Nanobody design against Spore-associated protein A

Target, Spore-associated protein A from Actinomycetes: MPKTLVRGTAAVAGLALTMAVGTPVPATAASYGGQCGSGYGVVNEASVNGGTVFLTYNNSNGRNCVVVVRTDPGSAVNMDAALKRSDSTSWDTDPGDWTEYAGPVYADAAGHCVDWGGVVGDEWVLRNGTNCG

Starting nanobody, numbered sequentially along the chain: EVQLLESGGGEVQPGGSLRLSCAASGFTISDYSMSWYRQAPGKQREWVSTISSRGRTNYAESVKGRFTISRDNAKNTLYLQMSSLRAEDTAVYYCAKTENSSGTFSPSGKRYWGQGTLVTVKP

Structure prediction before any mutation:
Amino acid sequence: MPKTLVRGTAAVAGLALTMAVGTPVPATAASYGGQCGSGYGVVNEASVNGGTVFLTYNNSNGRNCVVVVRTDPGSAVNMDAALKRSDSTSWDTDPGDWTEYAGPVYADAAGHCVDWGGVVGDEWVLRNGTNCG
Amino acid sequence: EVQLLESGGGEVQPGGSLRLSCAASGFTISDYSMSWYRQAPGKQREWVSTISSRGRTNYAESVKGRFTISRDNAKNTLYLQMSSLRAEDTAVYYCAKTENSSGTFSPSGKRYWGQGTLVTVKP
Repeated sequence: MPKTLVRGTAAVAGLALTMAVGTPVPATAASYGGQCGSGYGVVNEASVNGGTVFLTYNNSNGRNCVVVVRTDPGSAVNMDAALKRSDSTSWDTDPGDWTEYAGPVYADAAGHCVDWGGVVGDEWVLRNGTNCG
Repeated sequence: EVQLLESGGGEVQPGGSLRLSCAASGFTISDYSMSWYRQAPGKQREWVSTISSRGRTNYAESVKGRFTISRDNAKNTLYLQMSSLRAEDTAVYYCAKTENSSGTFSPSGKRYWGQGTLVTVKP
């Protein structure tokens, strides 16, 4: 199921009070802040607990870029942002202990699928073979 | 074999300075993200500063403006220049290396740690 109690998919009548979940408090998703630079716009995203991985693309230069942005910036945690063309064996990555975001990382991927993902703390997400145009 | 050997700790008066070193062997430090952490008695280990393989730096708010992380790639050595030291900076300082290099993606939070070097700022 989705990330536990506050993200339930069921129409929640207050009926299912098995947990002391009053009104849900939705986590505010991280927003893309332009970390990839001028000309890059978000074309995909993936949620990870504690952050959001943004896949961006720049039509002028044909490059993709990934950043991983924390939902709530704070003390540094283990993070990474990762991107490659799906047909490449080599990633561009930014592993480290980061307070706000990991990345940007880049790939020349116009006309190719990309593999991309990120890490926040002990949580991670990976997408393979996307955005093939 | 990965080894991280911290040195440069010692006793210092408030307002003083120290430079910590972390000599690395078994890997090339410029390929990895490197960090300093510290642990005061009875407290959890806390992050102090990071330098990425690309040279991007970040600092804990409590040390910004007083500490500078750097590296010397030719000597394969990480540094922490500490100035304006305060009693609350007293801790064992640890050098840390990410498990994975830049250019690989294997989602692991594992770190390699040195043995630590003690910094005591006298009250």

All structures and binding effects here are computed, not measured, and may be mistaken.

1. Gly103Phe, in the binder's CDR3, is computed to be highly unfavorable. In the starting design, this glycine's backbone hydrogen-bonds to target Thr93 and to the backbone of target Trp91. With phenylalanine, the model finds no reliable placement for the nanobody. Such a close backbone approach probably depends on glycine's small size or its freedom to adopt unusual angles. The starting design remains the running best.

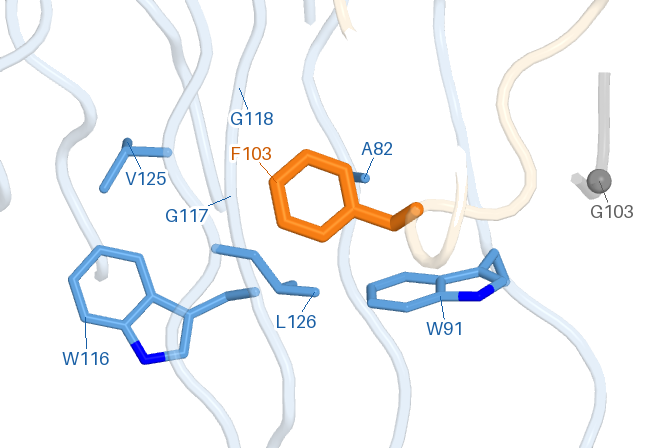
Gly103Phe laid onto the earlier pose near target Ala82, Trp91 and Leu126, with the old residue gray, the new one orange and target residues blue. In every panel, a dashed line is a polar contact in that particular model; the discussion ignores those that don't recur across predictions.

2. Phe105Gly, also in CDR3, is predicted to diminish binding sharply and is not kept. The phenylalanine ring lies against a largely nonpolar target patch made of Asp80, Ala82, Trp91, Gly118, Val119 and Leu126. Without the ring, the modelled complex becomes uncertain, suggesting that burial of this side chain anchors the loop.

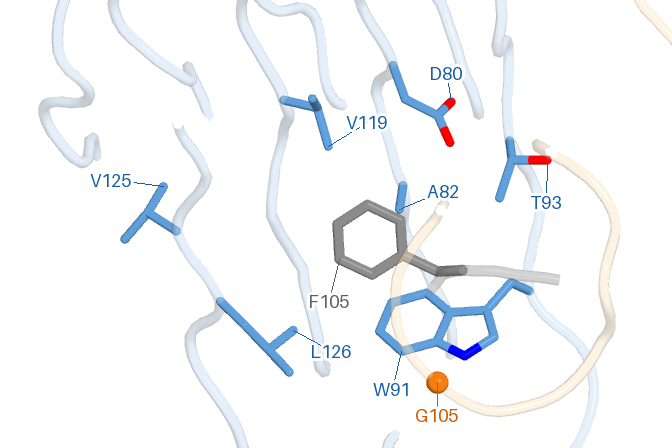
Phe105Gly laid onto the earlier pose, with target Ala82, Trp91, Val119 and Leu126.

3. With Ser108Val in CDR3, the nanobody is far less likely to bind, by the model. The serine has no consistent contact with the target, yet the valine variant cannot be placed with confidence. Contacts do not explain this, though a branched, nonpolar side chain may disturb the loop's shape. Serine stays.

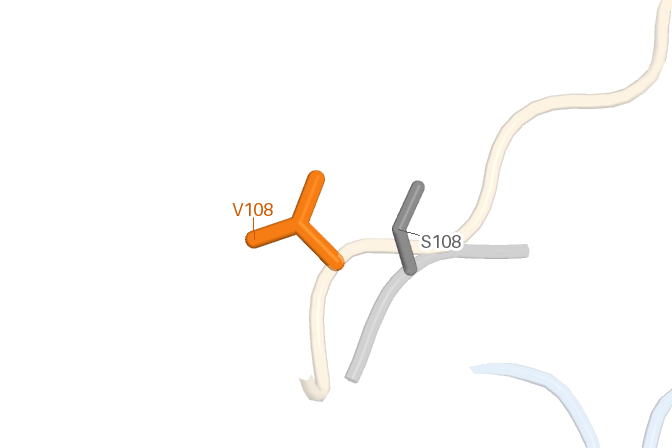
Ser108Val, with no target residue near enough to be drawn.

4. Thr98Phe, at the base of CDR3, is expected to give a stronger binder. Threonine only grazes target Gly96, whereas phenylalanine rests against both Gly96 and Asp97. The larger side chain plausibly fills space over the backbone that the target's glycine leaves exposed. Elsewhere, binder Thr50 shifts its packing from target Trp98 to Asp97, and binder Arg111 loses its hydrogen bond to target Asn78. This variant becomes the running best.

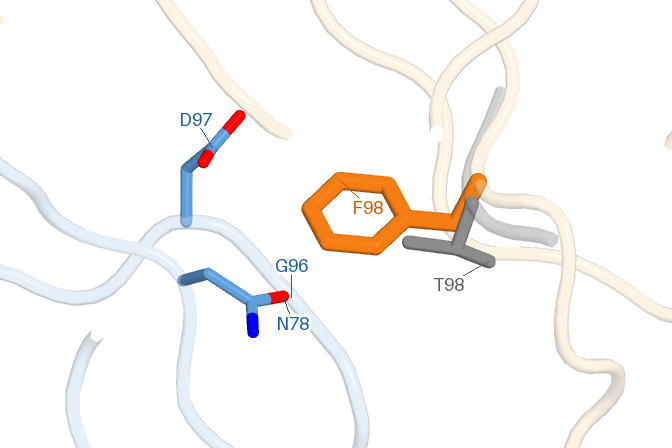
Thr98Phe beside target Asn78, Gly96 and Asp97.

5. Ser33Gly in CDR1 comes with Gly103Leu and Gly109Ile in CDR3, and the predicted effect is strongly negative. In the running best, binder Ser33 hydrogen-bonds to the backbone of target Pro95, the binder's Gly103 backbone bonds to target Thr93, and binder Gly109 brushes target Asn78. The variant has no dependable binding geometry and is dropped. Bulk at position 103 is a suspect, given variant 1, but the three effects cannot be separated.

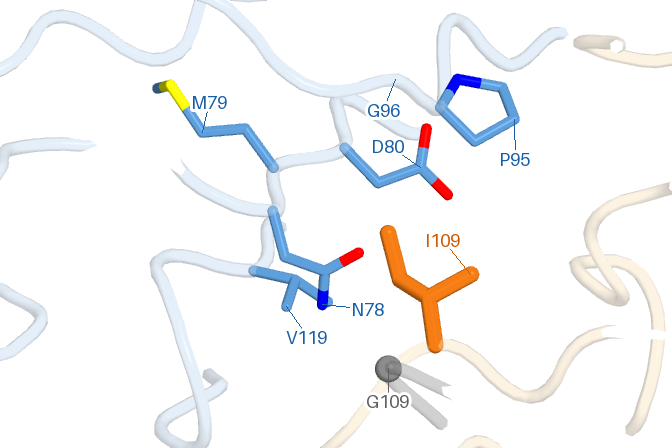
Gly109Ile near target Asn78, Asp80, Pro95 and Val119.

6. Ser108Thr is expected to make a weaker binder and is not retained. Both residues make only marginal contact with target Asn78. The backbone of binder Thr104 gains a hydrogen bond to target Thr93, but packing is lost between binder Phe105 and target Leu126, and between binder Thr50 and target Asp97. Threonine and valine both branch at the beta carbon, so this part of CDR3 may tolerate branching poorly, even with the hydroxyl preserved.

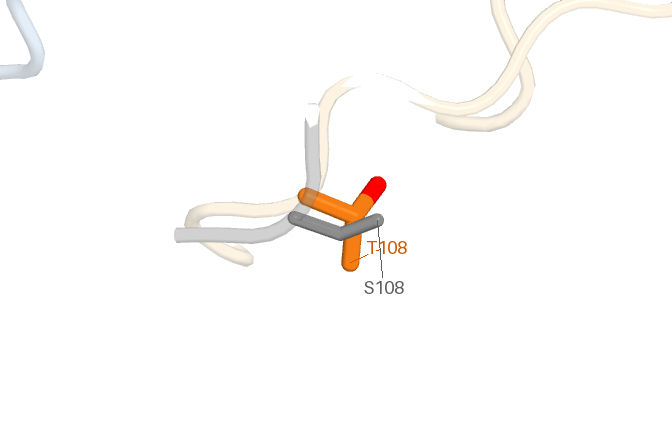
Ser108Thr, with no target residue within drawing range.

7. Arg54Lys in CDR2, together with Asn100Ser and Pro107Val in CDR3, is predicted to boost binding. The arginine hydrogen-bonds to the backbone of target Pro104; the lysine instead forms a salt bridge with target Asp92 and bonds to the backbone of target Thr93. Binder residue 100 still skims target Pro95, and Val107, like the proline, sits against target Trp124. Binder Thr50 returns from target Asp97 to Trp98, and binder Phe105 loses its packing with target Asp80. The new charge pair suits this acidic loop, but no single mutation can be credited. All three enter the running best.

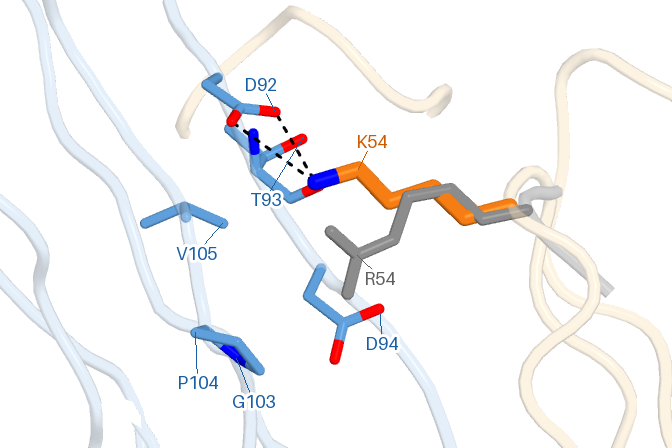
Arg54Lys with target Asp92, Thr93, Asp94 and Pro104.

8. Phe98Thr, Ser100Phe and Thr104Ser, all in CDR3, leave predicted binding about the same. Position 98 gives up packing against target Asn78, Pro95, Gly96 and Asp97 for a light touch on Gly96, while binder positions 100 and 104 remain peripheral. Binder Arg111 and the Ser108 backbone gain hydrogen bonds to target Asn78, which may offset the lost ring. Phe98 thus appears dispensable in this combination, but the running best does not change.

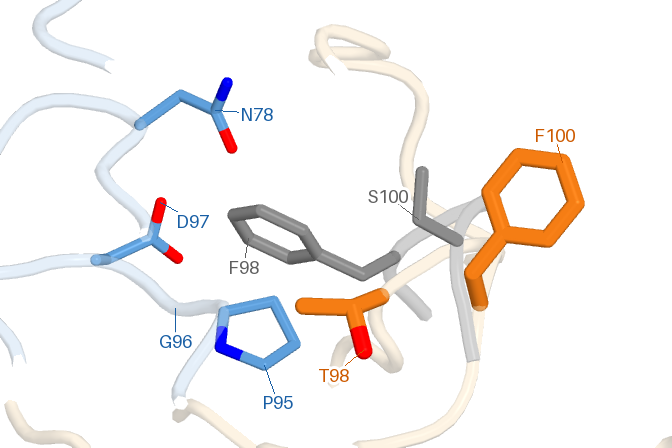
Phe98Thr and Ser100Phe near target Asn78, Pro95, Gly96 and Asp97.

9. For Ser102Phe in CDR3, the predicted effect is large and negative. The serine lightly touches target Thr93 and Pro95, while the new ring reaches the patch used by binder Phe105, including target Ala82, Trp91, Gly118, Val119 and Leu126. Phe105 loses its packing against Ala82 and Gly118, and binder Gly103 loses its bond to target Thr93. The rings seem to compete for one site, distorting the loop despite the extensive new contacts. The mutation is discarded.

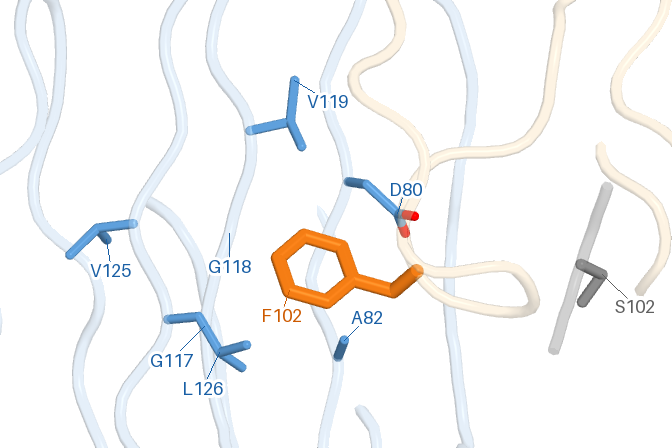
Ser102Phe with the old binder laid onto the new pose, near target Ala82, Gly118, Val119 and Leu126.

10. Combining Arg56Pro and Asn58Tyr in CDR2 with Gly103Leu in CDR3 is computed to be very unfavorable. Binder Arg56 normally pairs with target Asp94, lies against target Trp98 and Tyr101, and hydrogen-bonds to the target backbone at Tyr101 and Gly103. Binder Asn58 contacts target Trp98 and bonds to Thr99. With these residues and the binder's own Gly103 replaced, no trustworthy complex emerges, and any of the mutations could be responsible. None is kept.

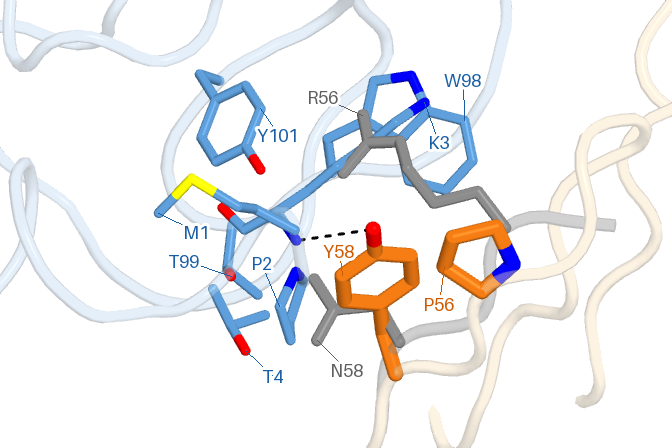
Asn58Tyr and Arg56Pro, with target residues including Trp98, Thr99 and Tyr101.

11. Ser101Gly in CDR3 is computed to be roughly neutral. Either residue makes only glancing contact with target Thr93 and Pro95, so the serine hydroxyl probably contributes little. Binder Gly103 gains the backbone bond to target Trp91 also seen in the starting design, without a clear predicted benefit. The running best stands.

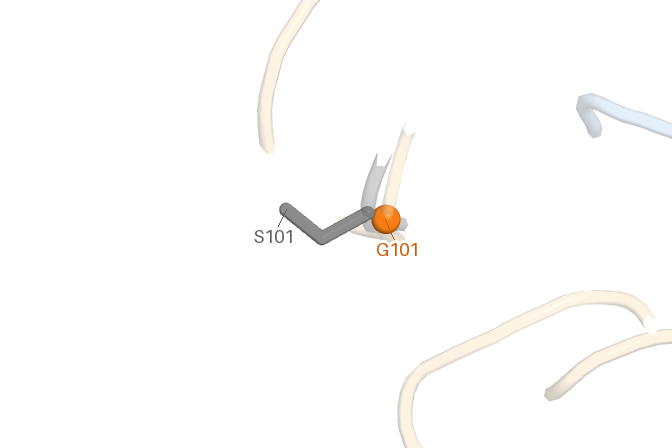
Ser101Gly, with no target residue close enough to show.

12. A variant carrying Ser33Leu in CDR1 and Phe98Arg and Phe105Gln in CDR3 is expected to be a much weaker binder. It removes the hydroxyl that bonds to target Pro95, puts a charge in place of the ring over target Gly96, and offers a polar amide to the nonpolar patch around target Val119. Its position on the target is uncertain, and it is set aside. Losing Phe105 may be enough, judging from variant 2, though glutamine is not tested alone.

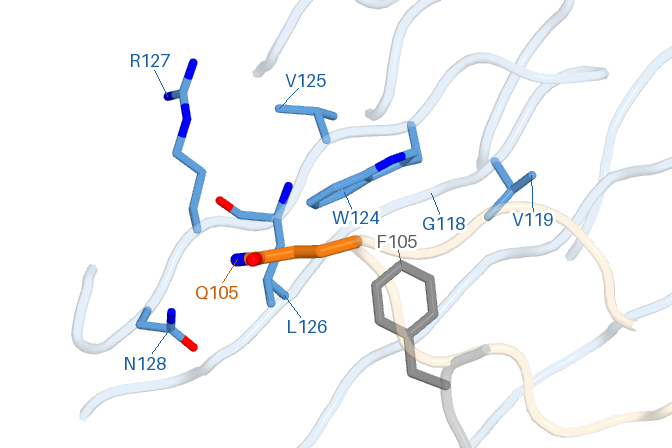
Phe105Gln laid onto the earlier pose, near target Gly118, Val119, Trp124 and Leu126.

13. Arg56Pro alone makes the nanobody much less likely to bind, by the model. Proline merely brushes target Trp98, giving up the salt bridge to target Asp94, the aromatic packing and the bonds to the target backbone. Binder Ser52 and Lys54 pick up contacts with Asp94, and the binder's Thr104 backbone bonds to target Thr93, but these apparently cannot replace arginine's reach and charge. Proline may also strain CDR2. Arg56 stays.

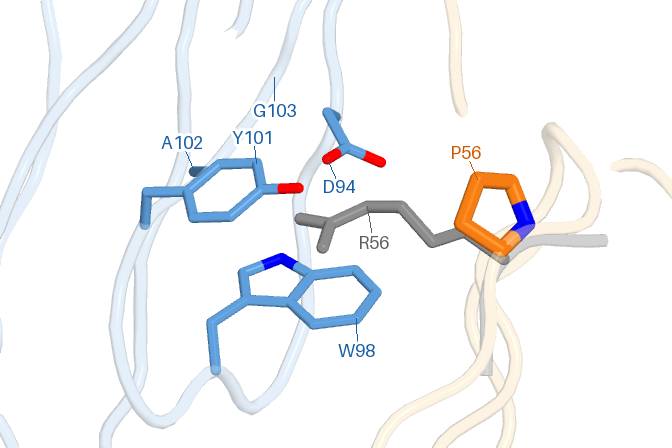
Arg56Pro beside target Asp94, Trp98 and Tyr101.

14. Thr104Ile in CDR3 is predicted to diminish binding greatly and is not carried forward. Threonine only skirts target Asp80, Trp91 and Thr93, and isoleucine makes no lasting contact. Next door, binder Gly103 loses its backbone bond to target Thr93. Since serine is tolerated within variant 8, a small polar residue here may help preserve the loop's fit.

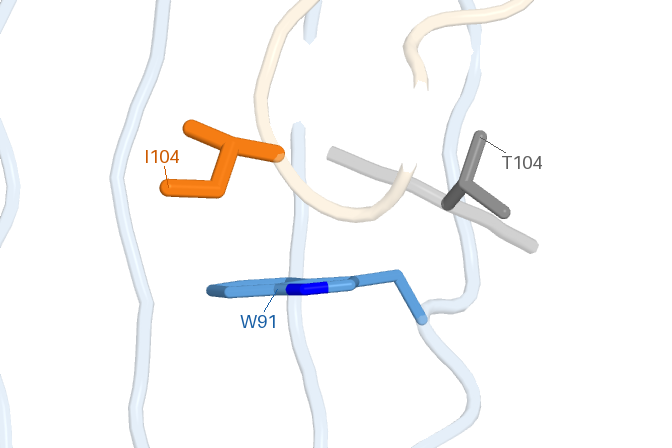
Thr104Ile with the old binder laid onto the new pose, near target Trp91.

15. Ser101Pro in CDR3 is computed to be favorable. The serine's faint contacts with target Thr93 and Pro95 fade, and proline makes no persistent ones of its own. Elsewhere, binder Arg111 and the Ser108 backbone gain hydrogen bonds to target Asn78, and binder Thr50 adds packing against target Gly96. Because flexible glycine is neutral here, proline may help by holding the loop in a suitable shape. This variant becomes the running best.

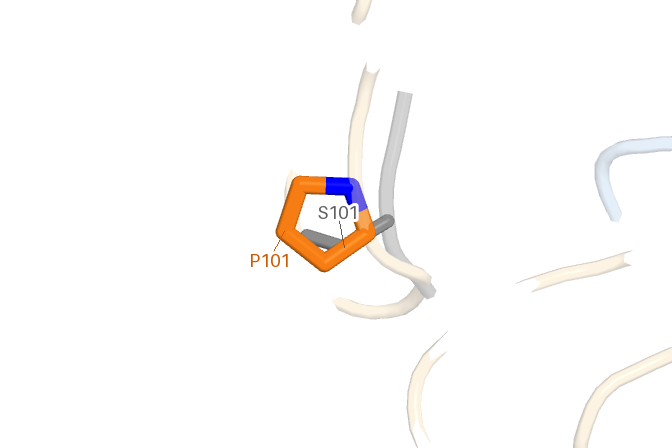
Ser101Pro, with no target residue near enough to appear.

The best design overall carries Arg54Lys, Thr98Phe, Asn100Ser, Ser101Pro and Pro107Val. It is expected to be a far stronger binder than the starting nanobody, and its interface is modelled with confidence.

Final sequence: EVQLLESGGGEVQPGGSLRLSCAASGFTISDYSMSWYRQAPGKQREWVSTISSKGRTNYAESVKGRFTISRDNAKNTLYLQMSSLRAEDTAVYYCAKFESPSGTFSVSGKRYWGQGTLVTVKP

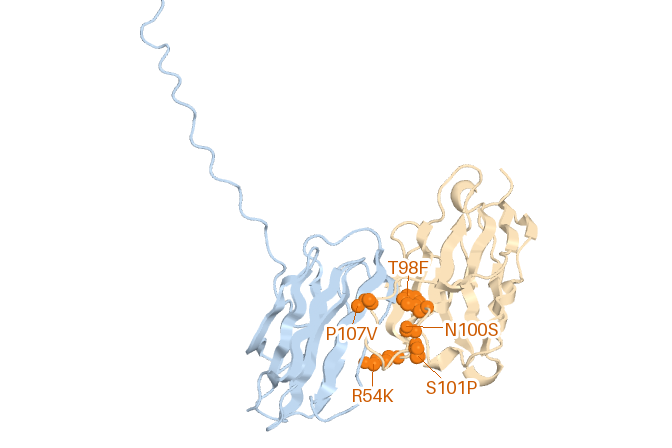
The whole final complex, with the target pale blue, the binder pale orange and the side chains that differ from the start as orange spheres.

The predictions favor a binder that combines a nonpolar anchor with polar partners for the target's acidic residues. Binder Phe105 covers the patch around target Trp91, Val119 and Leu126, with nonpolar Val107 alongside on target Val119 and Trp124. Binder Lys54, Arg56 and Arg111 pair with target Asp92, Asp94 and Asp97, respectively, and of these Arg56 has the clearest support. An aromatic ring at binder position 98 is favored over target Gly96, though not indispensable.

Binder Ser33, Ser35, Tyr37 and Asn58 supply hydrogen bonds along target residues 95 to 99, where binder Trp47, Thr50 and Ser52 add packing. None of these is mutated alone, so their individual weight is unknown.

Within CDR3, the predictions favor proline at 101, serine at 102 and 108, glycine at 103 and a small polar residue at 104. They argue against losing Arg56 or Phe105, adding a competing ring at 102, placing bulky nonpolar side chains at 103 or 104, and introducing beta branching at 108.